# A minibinder against a Geminocystis RelE/ParE family toxin

An exposed phenylalanine sits at the centre of this site on a type II toxin-antitoxin system RelE/ParE family toxin from Geminocystis. Around it, two helices and a strand form a hydrophobic surface with a charged rim.

Target: MSLLIRVSTKASQDLEDLFNYLARENESIAFKFFDSSRETIALLAKMPNLGKSCQIANPKLKGLRQYRFKGFNKFLVFYFVSDNLLIIVRVLQGNRDIETILNKE

Starting binder, 70 residues: MKELRKLVKELLKEIVESLEKRGKKPSMGLFLMFLIVVAEHKYKKLKPKDQDKFAKEFAKEAVKYLKKNQ

Backbone model:
């Protein structure tokens, strides 16, 4: 049983920015990231508890989880489950100040 | 290969038309979002090997579309 998927506007922009970032260096790698994004999010829709719980002070993000993209260890998808929805909140590189970024949501 | 590319172009056209009806400008982020949502249900009938190839071919066609229409 798979959850319905909702990708936030910010997450959609994050994905586009990362795709373009990778494509500037190597389009083949960007295409692999495109596919990894599809595969990873589809997996989370089936098994949402695979991600690690996040301890974030922002109450709007209670229950937030993070998961690494398959084949792209530096990139994390941040999501939570609400009702029957898998809600993709952000997609960020792990070297960024994640807590500061997410507390501003 | 010809059959796969035909399916890719058909899906891309459908997504573009849906975005236009909603007043939204196509972008790689929106293409990826729609592929994630739509492809979960529509291309599961393809062999796993073809599913991976479908997504990569879709991305290539999406890039071509954006370069041509941007």
């Amino acid at each position: 049983m798979s959850l319905l998927i909702r990708v936030s506007t910010k997450a959609s922009q994050d994905l586009e920015d990362l795709f373009n970032y990778l494509a500037r260096e190597n389009e083949s790698i960007a295409f692999k990231f495109f596919d990894s994004s599809r595969e990873t999010i589809a997996l989370l829709a089936k098994m949402p508890n695979l991600g690690k719980s996040c301890q974030i002070a922002n109450p709007k993000l209670k229950g937030l989880r993070q998961y690494r993209f398959k084949g792209f260890n530096k990139f994390l998808v941040f999501y939570f489950v609400s009702d029957n929805l898998l809600i993709i909140v952000r997609v960020l590189q792990g070297n960024r100040d994640i807590e500061t970024i997410l507390n501003k949501e | 290969m010809k059959e796969l590319r035909k399916l890719v172009k058909e899906l891309l056209k459908e997504i573009v038309e849906s975005l236009e009806k909603r007043g939204k400008k196509p972008s790689m982020g929106l293409f990826l979002m729609f592929l994630i949502v739509v492809a979960e249900h529509k291309y599961k009938k393809l062999k796993p090997k073809d599913q991976d190839k479908f997504a990569k071919e879709f991305a290539k066609e999406a890039v071509k579309y954006l370069k041509k229409n941007q």

That central residue is target F34, with F19 and F31 nearby. The binder's second helix runs across it toward the target's strand, while the third helix covers target F31 and D35. Each step edits the incumbent, the best design so far. Structures and outcomes alike are computed rather than measured, with every effect drawn from a comparison of predicted interfaces.

## Along the second helix

Step 1 combines E40Q and V63L. Binder E40 forms a salt bridge with target K46, and V63 rests against target F19 and F31. Per the model, the pair probably leaves affinity unaltered, so the starting design stays. Q40 hydrogen-bonds to the backbone of target L3 and I5 and lies against L4 and I5, while L63 keeps only target F31. The new strand contacts may offset what is lost.

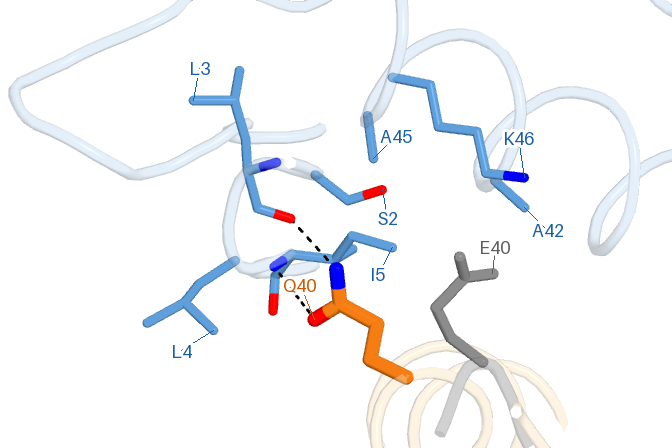
E40Q near target L3, L4, I5 and K46, with the old side chain gray, the new one orange and target residues blue. These views use one predicted model apiece and draw its polar contacts as dashes; some don't hold up in repeat predictions, and the text doesn't count them.

Step 2 makes L32I, at a leucine nestled among target L15, F34 and S37. Carrying it, the binder is predicted to bind much as the incumbent does, and the edit is dropped. Isoleucine loses target S37 but holds L15 and F34, which suggests that the hydrophobic contacts matter more.

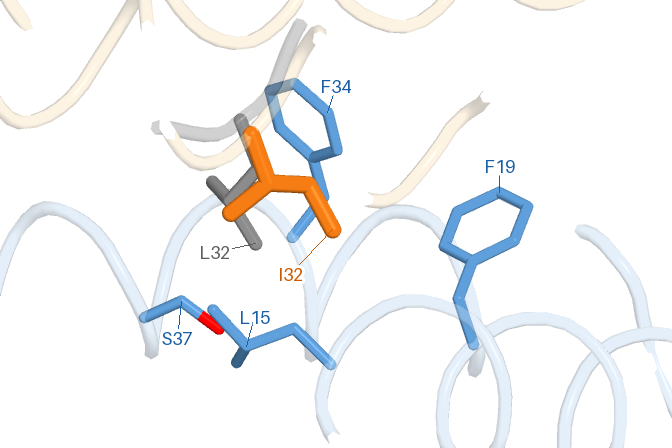
L32I among target L15, F19, F34 and S37.

Step 3 brings M33Q, E40Y and Y43H. Binder M33 leans on target V7, E40 pairs with target K46, and Y43 grazes target R38. Think of the set as neutral for predicted binding; it is not kept. Q33 stays on target V7 and adds a hydrogen bond to S12, whereas Y40 and H43 find no lasting partner. Either the salt bridge is worth little or the new bond compensates.

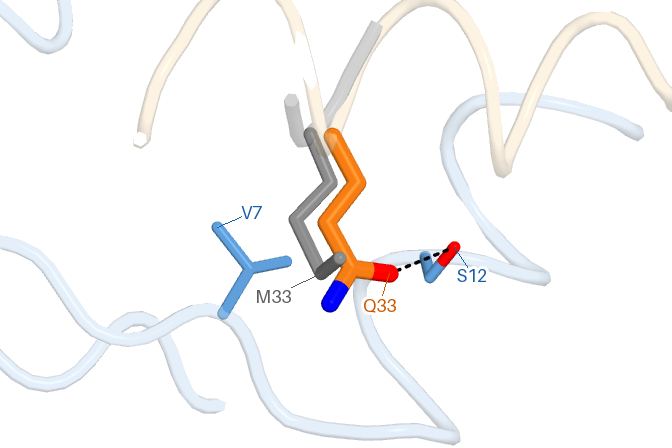
M33Q beside target V7 and S12.

## Around target D35 and R38

Step 4 is D52S, on the third helix. The aspartate forms a salt bridge with target R38 but also sits close to the negative charge of target D35. Set against the incumbent, the variant is predicted to bind far better, and it takes over. Serine hydrogen-bonds to target D35; nearby, binder Q51 gains a hydrogen bond to target R38, and binder K56 reaches target K32. Replacing repulsion between carboxylates with a hydrogen bond probably more than repays the lost salt bridge.

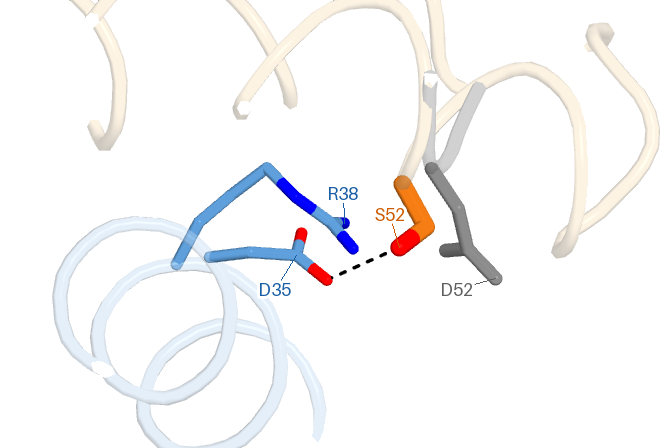
D52S facing target D35 and R38.

Step 5 pairs S18E with L35F. Binder S18, on the first helix, has no stable contact with the target, and L35 lies against target F34. The model says the pair probably boosts affinity, and both edits are carried forward. F35 touches target F34 and R38, while binder I36 lets go of that arginine and E18 stays out of the interface. A broad ring suits both an aromatic neighbour and an arginine, making F35 the likelier cause, though neither edit is tested alone.

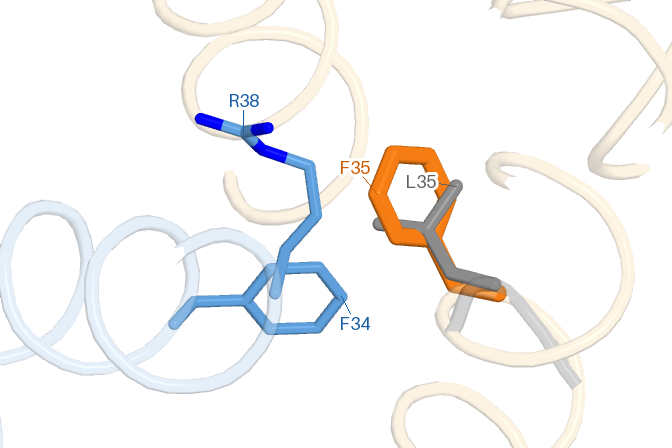
L35F beside target F34 and R38.

## The aromatic patch and its borders

Step 6 introduces M28H and K60Q. Binder M28 spans target F19 and F34, and K60 lies along target F31. With these edits, the binder is expected to be severely impaired in binding, so the incumbent stands. H28 keeps target F19 and makes a backbone hydrogen bond to E16, but loses F34. Q60 still touches target F31, and binder E40 loses a hydrogen bond to target S2. A polar ring may fill the aromatic patch less well than flexible methionine, although the charge lost at binder position 60 could also count.

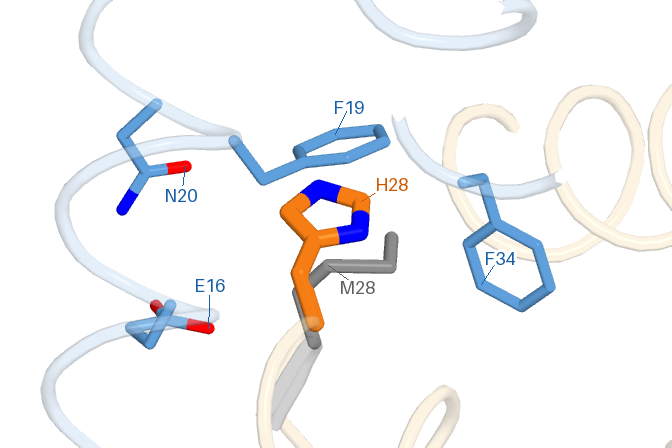
M28H near target E16, F19 and F34.

Step 7 makes L11F, Q51K and K56M. Binder L11 is off the interface, Q51 hydrogen-bonds to target R38, and K56 touches target F31, K32 and D35. Think of the trio as a predicted upgrade to binding; it becomes the incumbent. M56 keeps target F31 and K32, K51 only brushes target D35 and R38, and F11 makes no steady contact.

Elsewhere, binder S52 gains a hydrogen bond to target R38, binder E40 trades target S2 and I5 for A42, and binder L32 leaves target S37. Methionine plausibly suits a spot between a phenyl ring and a lysine better than another lysine does, but the credit cannot be divided.

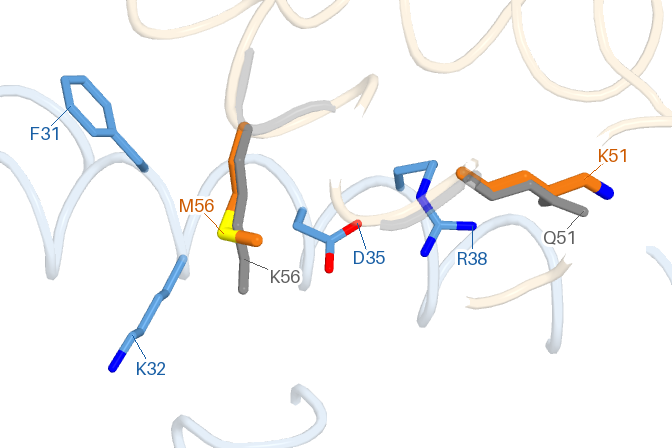
K56M and Q51K with target F31, K32, D35 and R38.

Step 8 tries K51R, where the lysine is in glancing contact with target D35 and R38. Compared with the incumbent, its computed binding is equivalent, and lysine stays. The arginine comes near the like charge of target K46, apparently offering nothing useful in return.

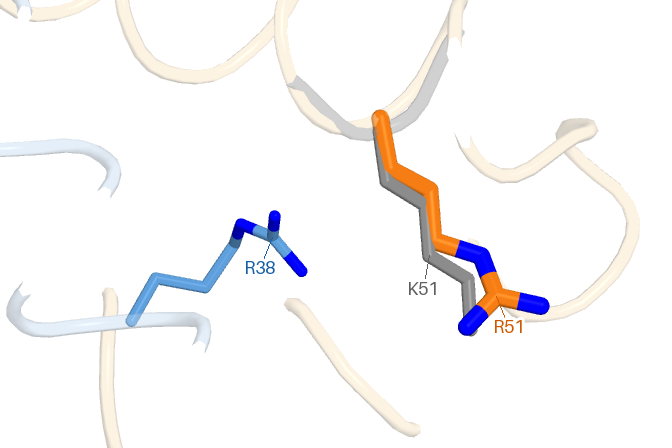
K51R shown with target R38.

Step 9 combines F31G and K60M. The binder's own F31 just skims target F34, while K60 rests on the target's F31. According to the model, the pair probably lowers affinity sharply, and it is discarded. G31 has no steady contact and M60 remains on target F31; binder M33 and A55 even gain contacts with target S12 and F34, respectively. The contacts do not explain the loss. Glycine may destabilize the second helix, or the charge at position 60 may matter.

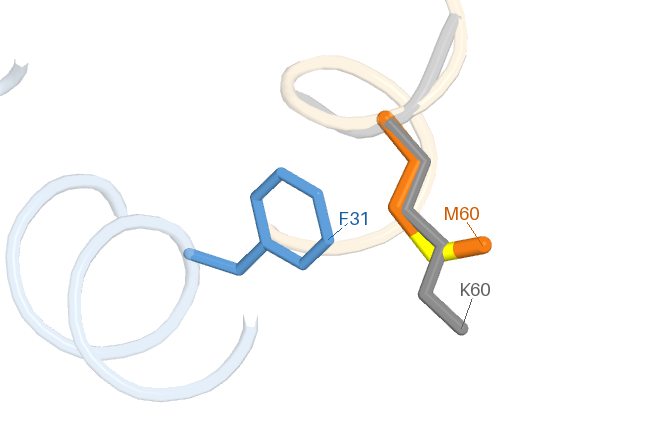
K60M against target F31.

## The polar rim

Step 10 brings M33S, E40D and K67H. Binder M33 touches target V7, E40 bridges to target R38 and K46 while touching A42, and K67 pairs with target E27. Carrying all three, the binder is essentially unchanged in modelled binding, so none is retained. S33 holds target V7 and hydrogen-bonds to S12, D40 keeps only target R38, and H67 scarcely reaches target E27. The surrendered salt bridges may be worth little, as is common where water competes for the charges.

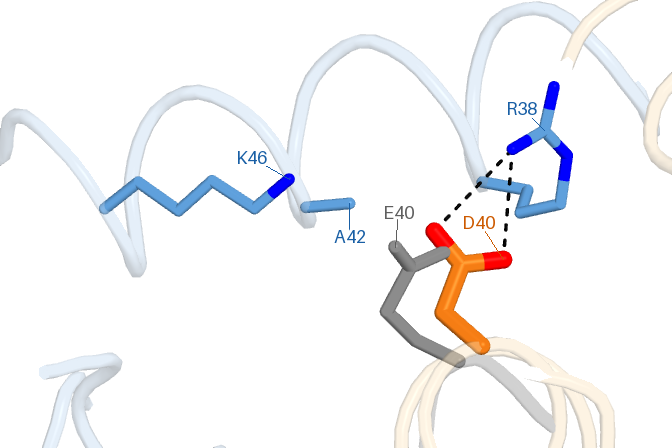
E40D near target R38, A42 and K46.

Step 11 is S27A, in the loop before the second helix, where the serine hydrogen-bonds to target E16. This reads as a neutral edit for predicted binding, and serine remains. Alanine hardly meets target E16, while binder L32 regains target S37. The hydroxyl seems dispensable.

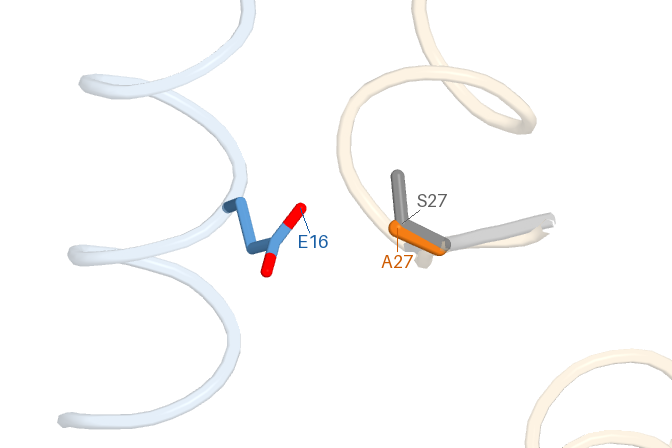
S27A beside target E16.

Step 12 joins A55E and V63A. Binder A55 sits against target D35, and V63 against target F19. Weighed against the incumbent, the variant has far worse predicted binding and is set aside. E55 forms a salt bridge with target R38 but brings its charge close to D35, and A63 merely grazes target F31. Binder S52 loses its hydrogen bonds to target D35 and R38, and binder E40 leaves target A42. This probably recreates the repulsion relieved in step 4, though the lost valine contact may share the blame.

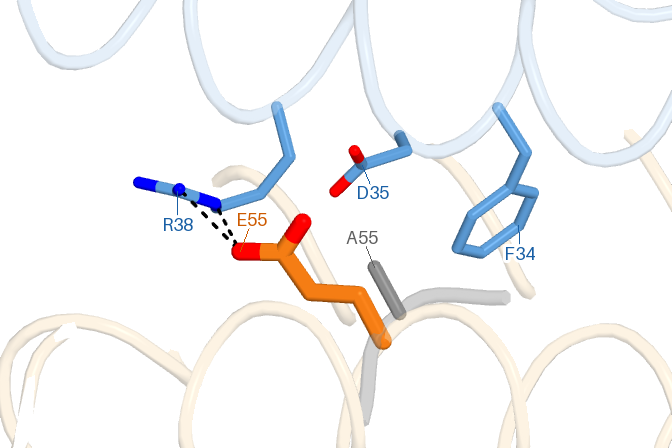
A55E with target F34, D35 and R38.

Step 13 makes S27T, again at the serine bonded to target E16. Per the model, affinity probably does not change, and the incumbent holds. Threonine preserves the hydrogen bond, but since alanine fares similarly without it, the position appears simply to tolerate small residues.

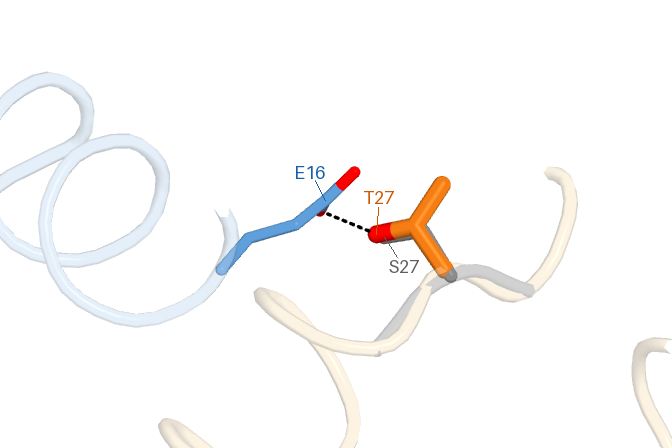
S27T beside target E16.

Step 14 tries L30S, at a leucine in only faint contact with target S12. With serine there, the binder is expected to bind about as well as the incumbent, and the edit is not adopted. The contact remains faint, so this side chain probably contributes little to the interface.

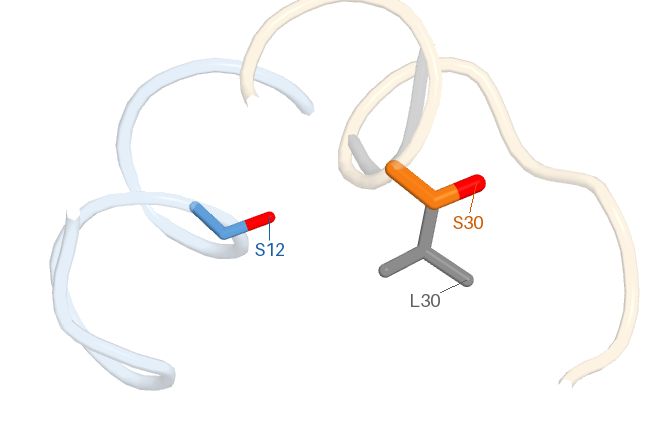
L30S near target S12.

## The hydrophobic centre and the strand

Step 15 combines M28Q, L32S and I36F. Binder M28 covers target F19 and F34, L32 meets target L15 and F34, and I36 fits among target I5, S37 and I41. Think of this as a large downgrade to predicted binding, and one that is not kept. The model cannot place the binder reliably, so no new contacts can be read. Polar replacements in the hydrophobic centre and a bulky ring at position 36 could each be responsible.

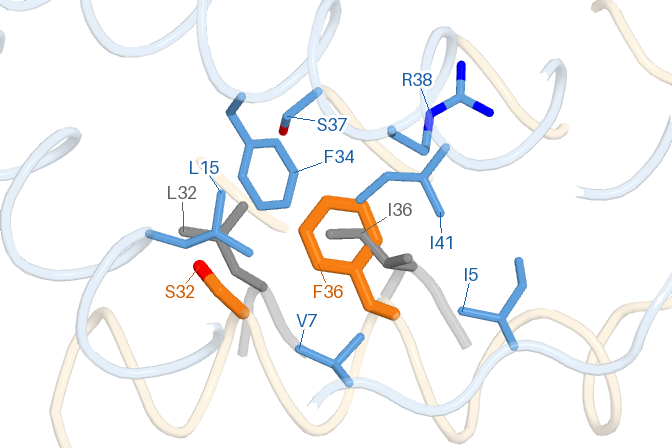
I36F and L32S with target I5, L15, F34, S37 and I41.

Step 16 is A59V, where the alanine tucks against target F31 and F34. Judged against the incumbent, its computed binding is worse, and alanine stays. Valine adds target F19, and binder M33, I36 and V37 pick up target S12, F34 and V7, respectively. However, binder M28 loses target F34, binder I36 loses target S37, and binder S27 no longer bonds to target E16. The extra bulk seems to shift how the binder sits, so new contacts need not mean a better fit.

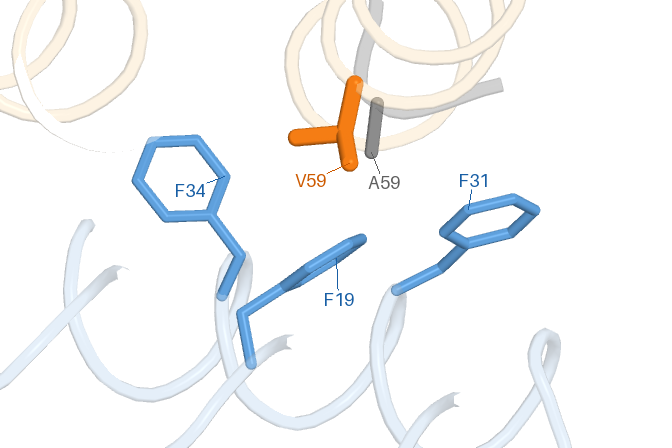
A59V among target F19, F31 and F34.

Step 17 pairs V37I with K60R. Binder V37 touches target I5, and K60 lies on target F31. The model suggests that affinity is probably unaltered, and neither edit is kept. I37 extends to target V7 as well as I5, and R60 stays on target F31. Both preserve the original chemistry, which may be why they are tolerated.

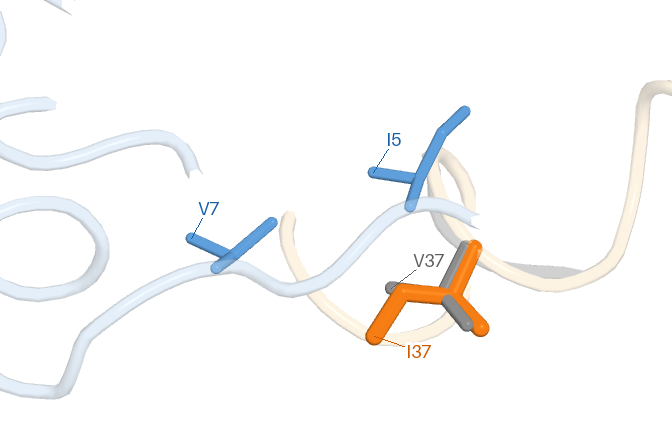
V37I beside target I5 and V7.

## The interface as a whole

The best design is the one from step 7, carrying L11F, S18E, L35F, Q51K, D52S and K56M. It is predicted to bind far better than the start, and its interface is modelled with confidence.

Final binder: MKELRKLVKEFLKEIVEELEKRGKKPSMGLFLMFFIVVAEHKYKKLKPKDKSKFAMEFAKEAVKYLKKNQ

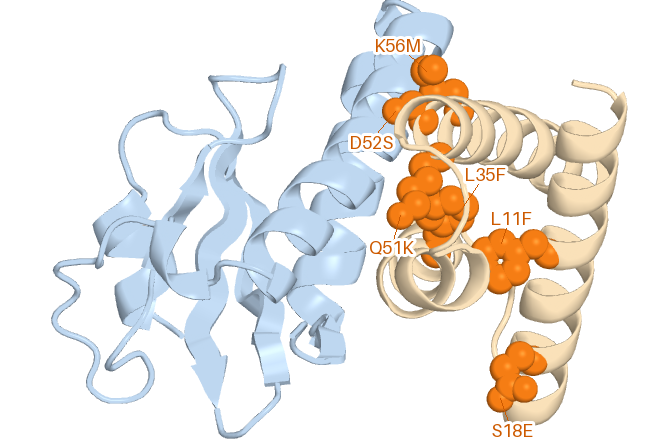
The final complex, with the target pale blue, the binder pale orange and side chains that differ from the start as orange spheres.

The predictions favor a hydrophobic face on the binder's second helix: M28, L32 and F35 around target F34, with I36 reaching toward target I5 and I41. On the third helix, they favor a small A59, with M56, F58 and V63 covering the aromatic patch. The clearest single lesson is a small, neutral hydrogen-bonding residue at binder position 52, facing target D35 and R38. Binder positions 27, 30, 33, 40 and 67 appear permissive, and position 60 is safest as lysine or arginine, although it is never edited alone.

The predictions disfavor acidic side chains beside target D35 and extra bulk at binder position 59. On the weaker evidence of combined edits, they also argue against polar residues at binder positions 28 and 32, and against glycine at position 31 of the second helix.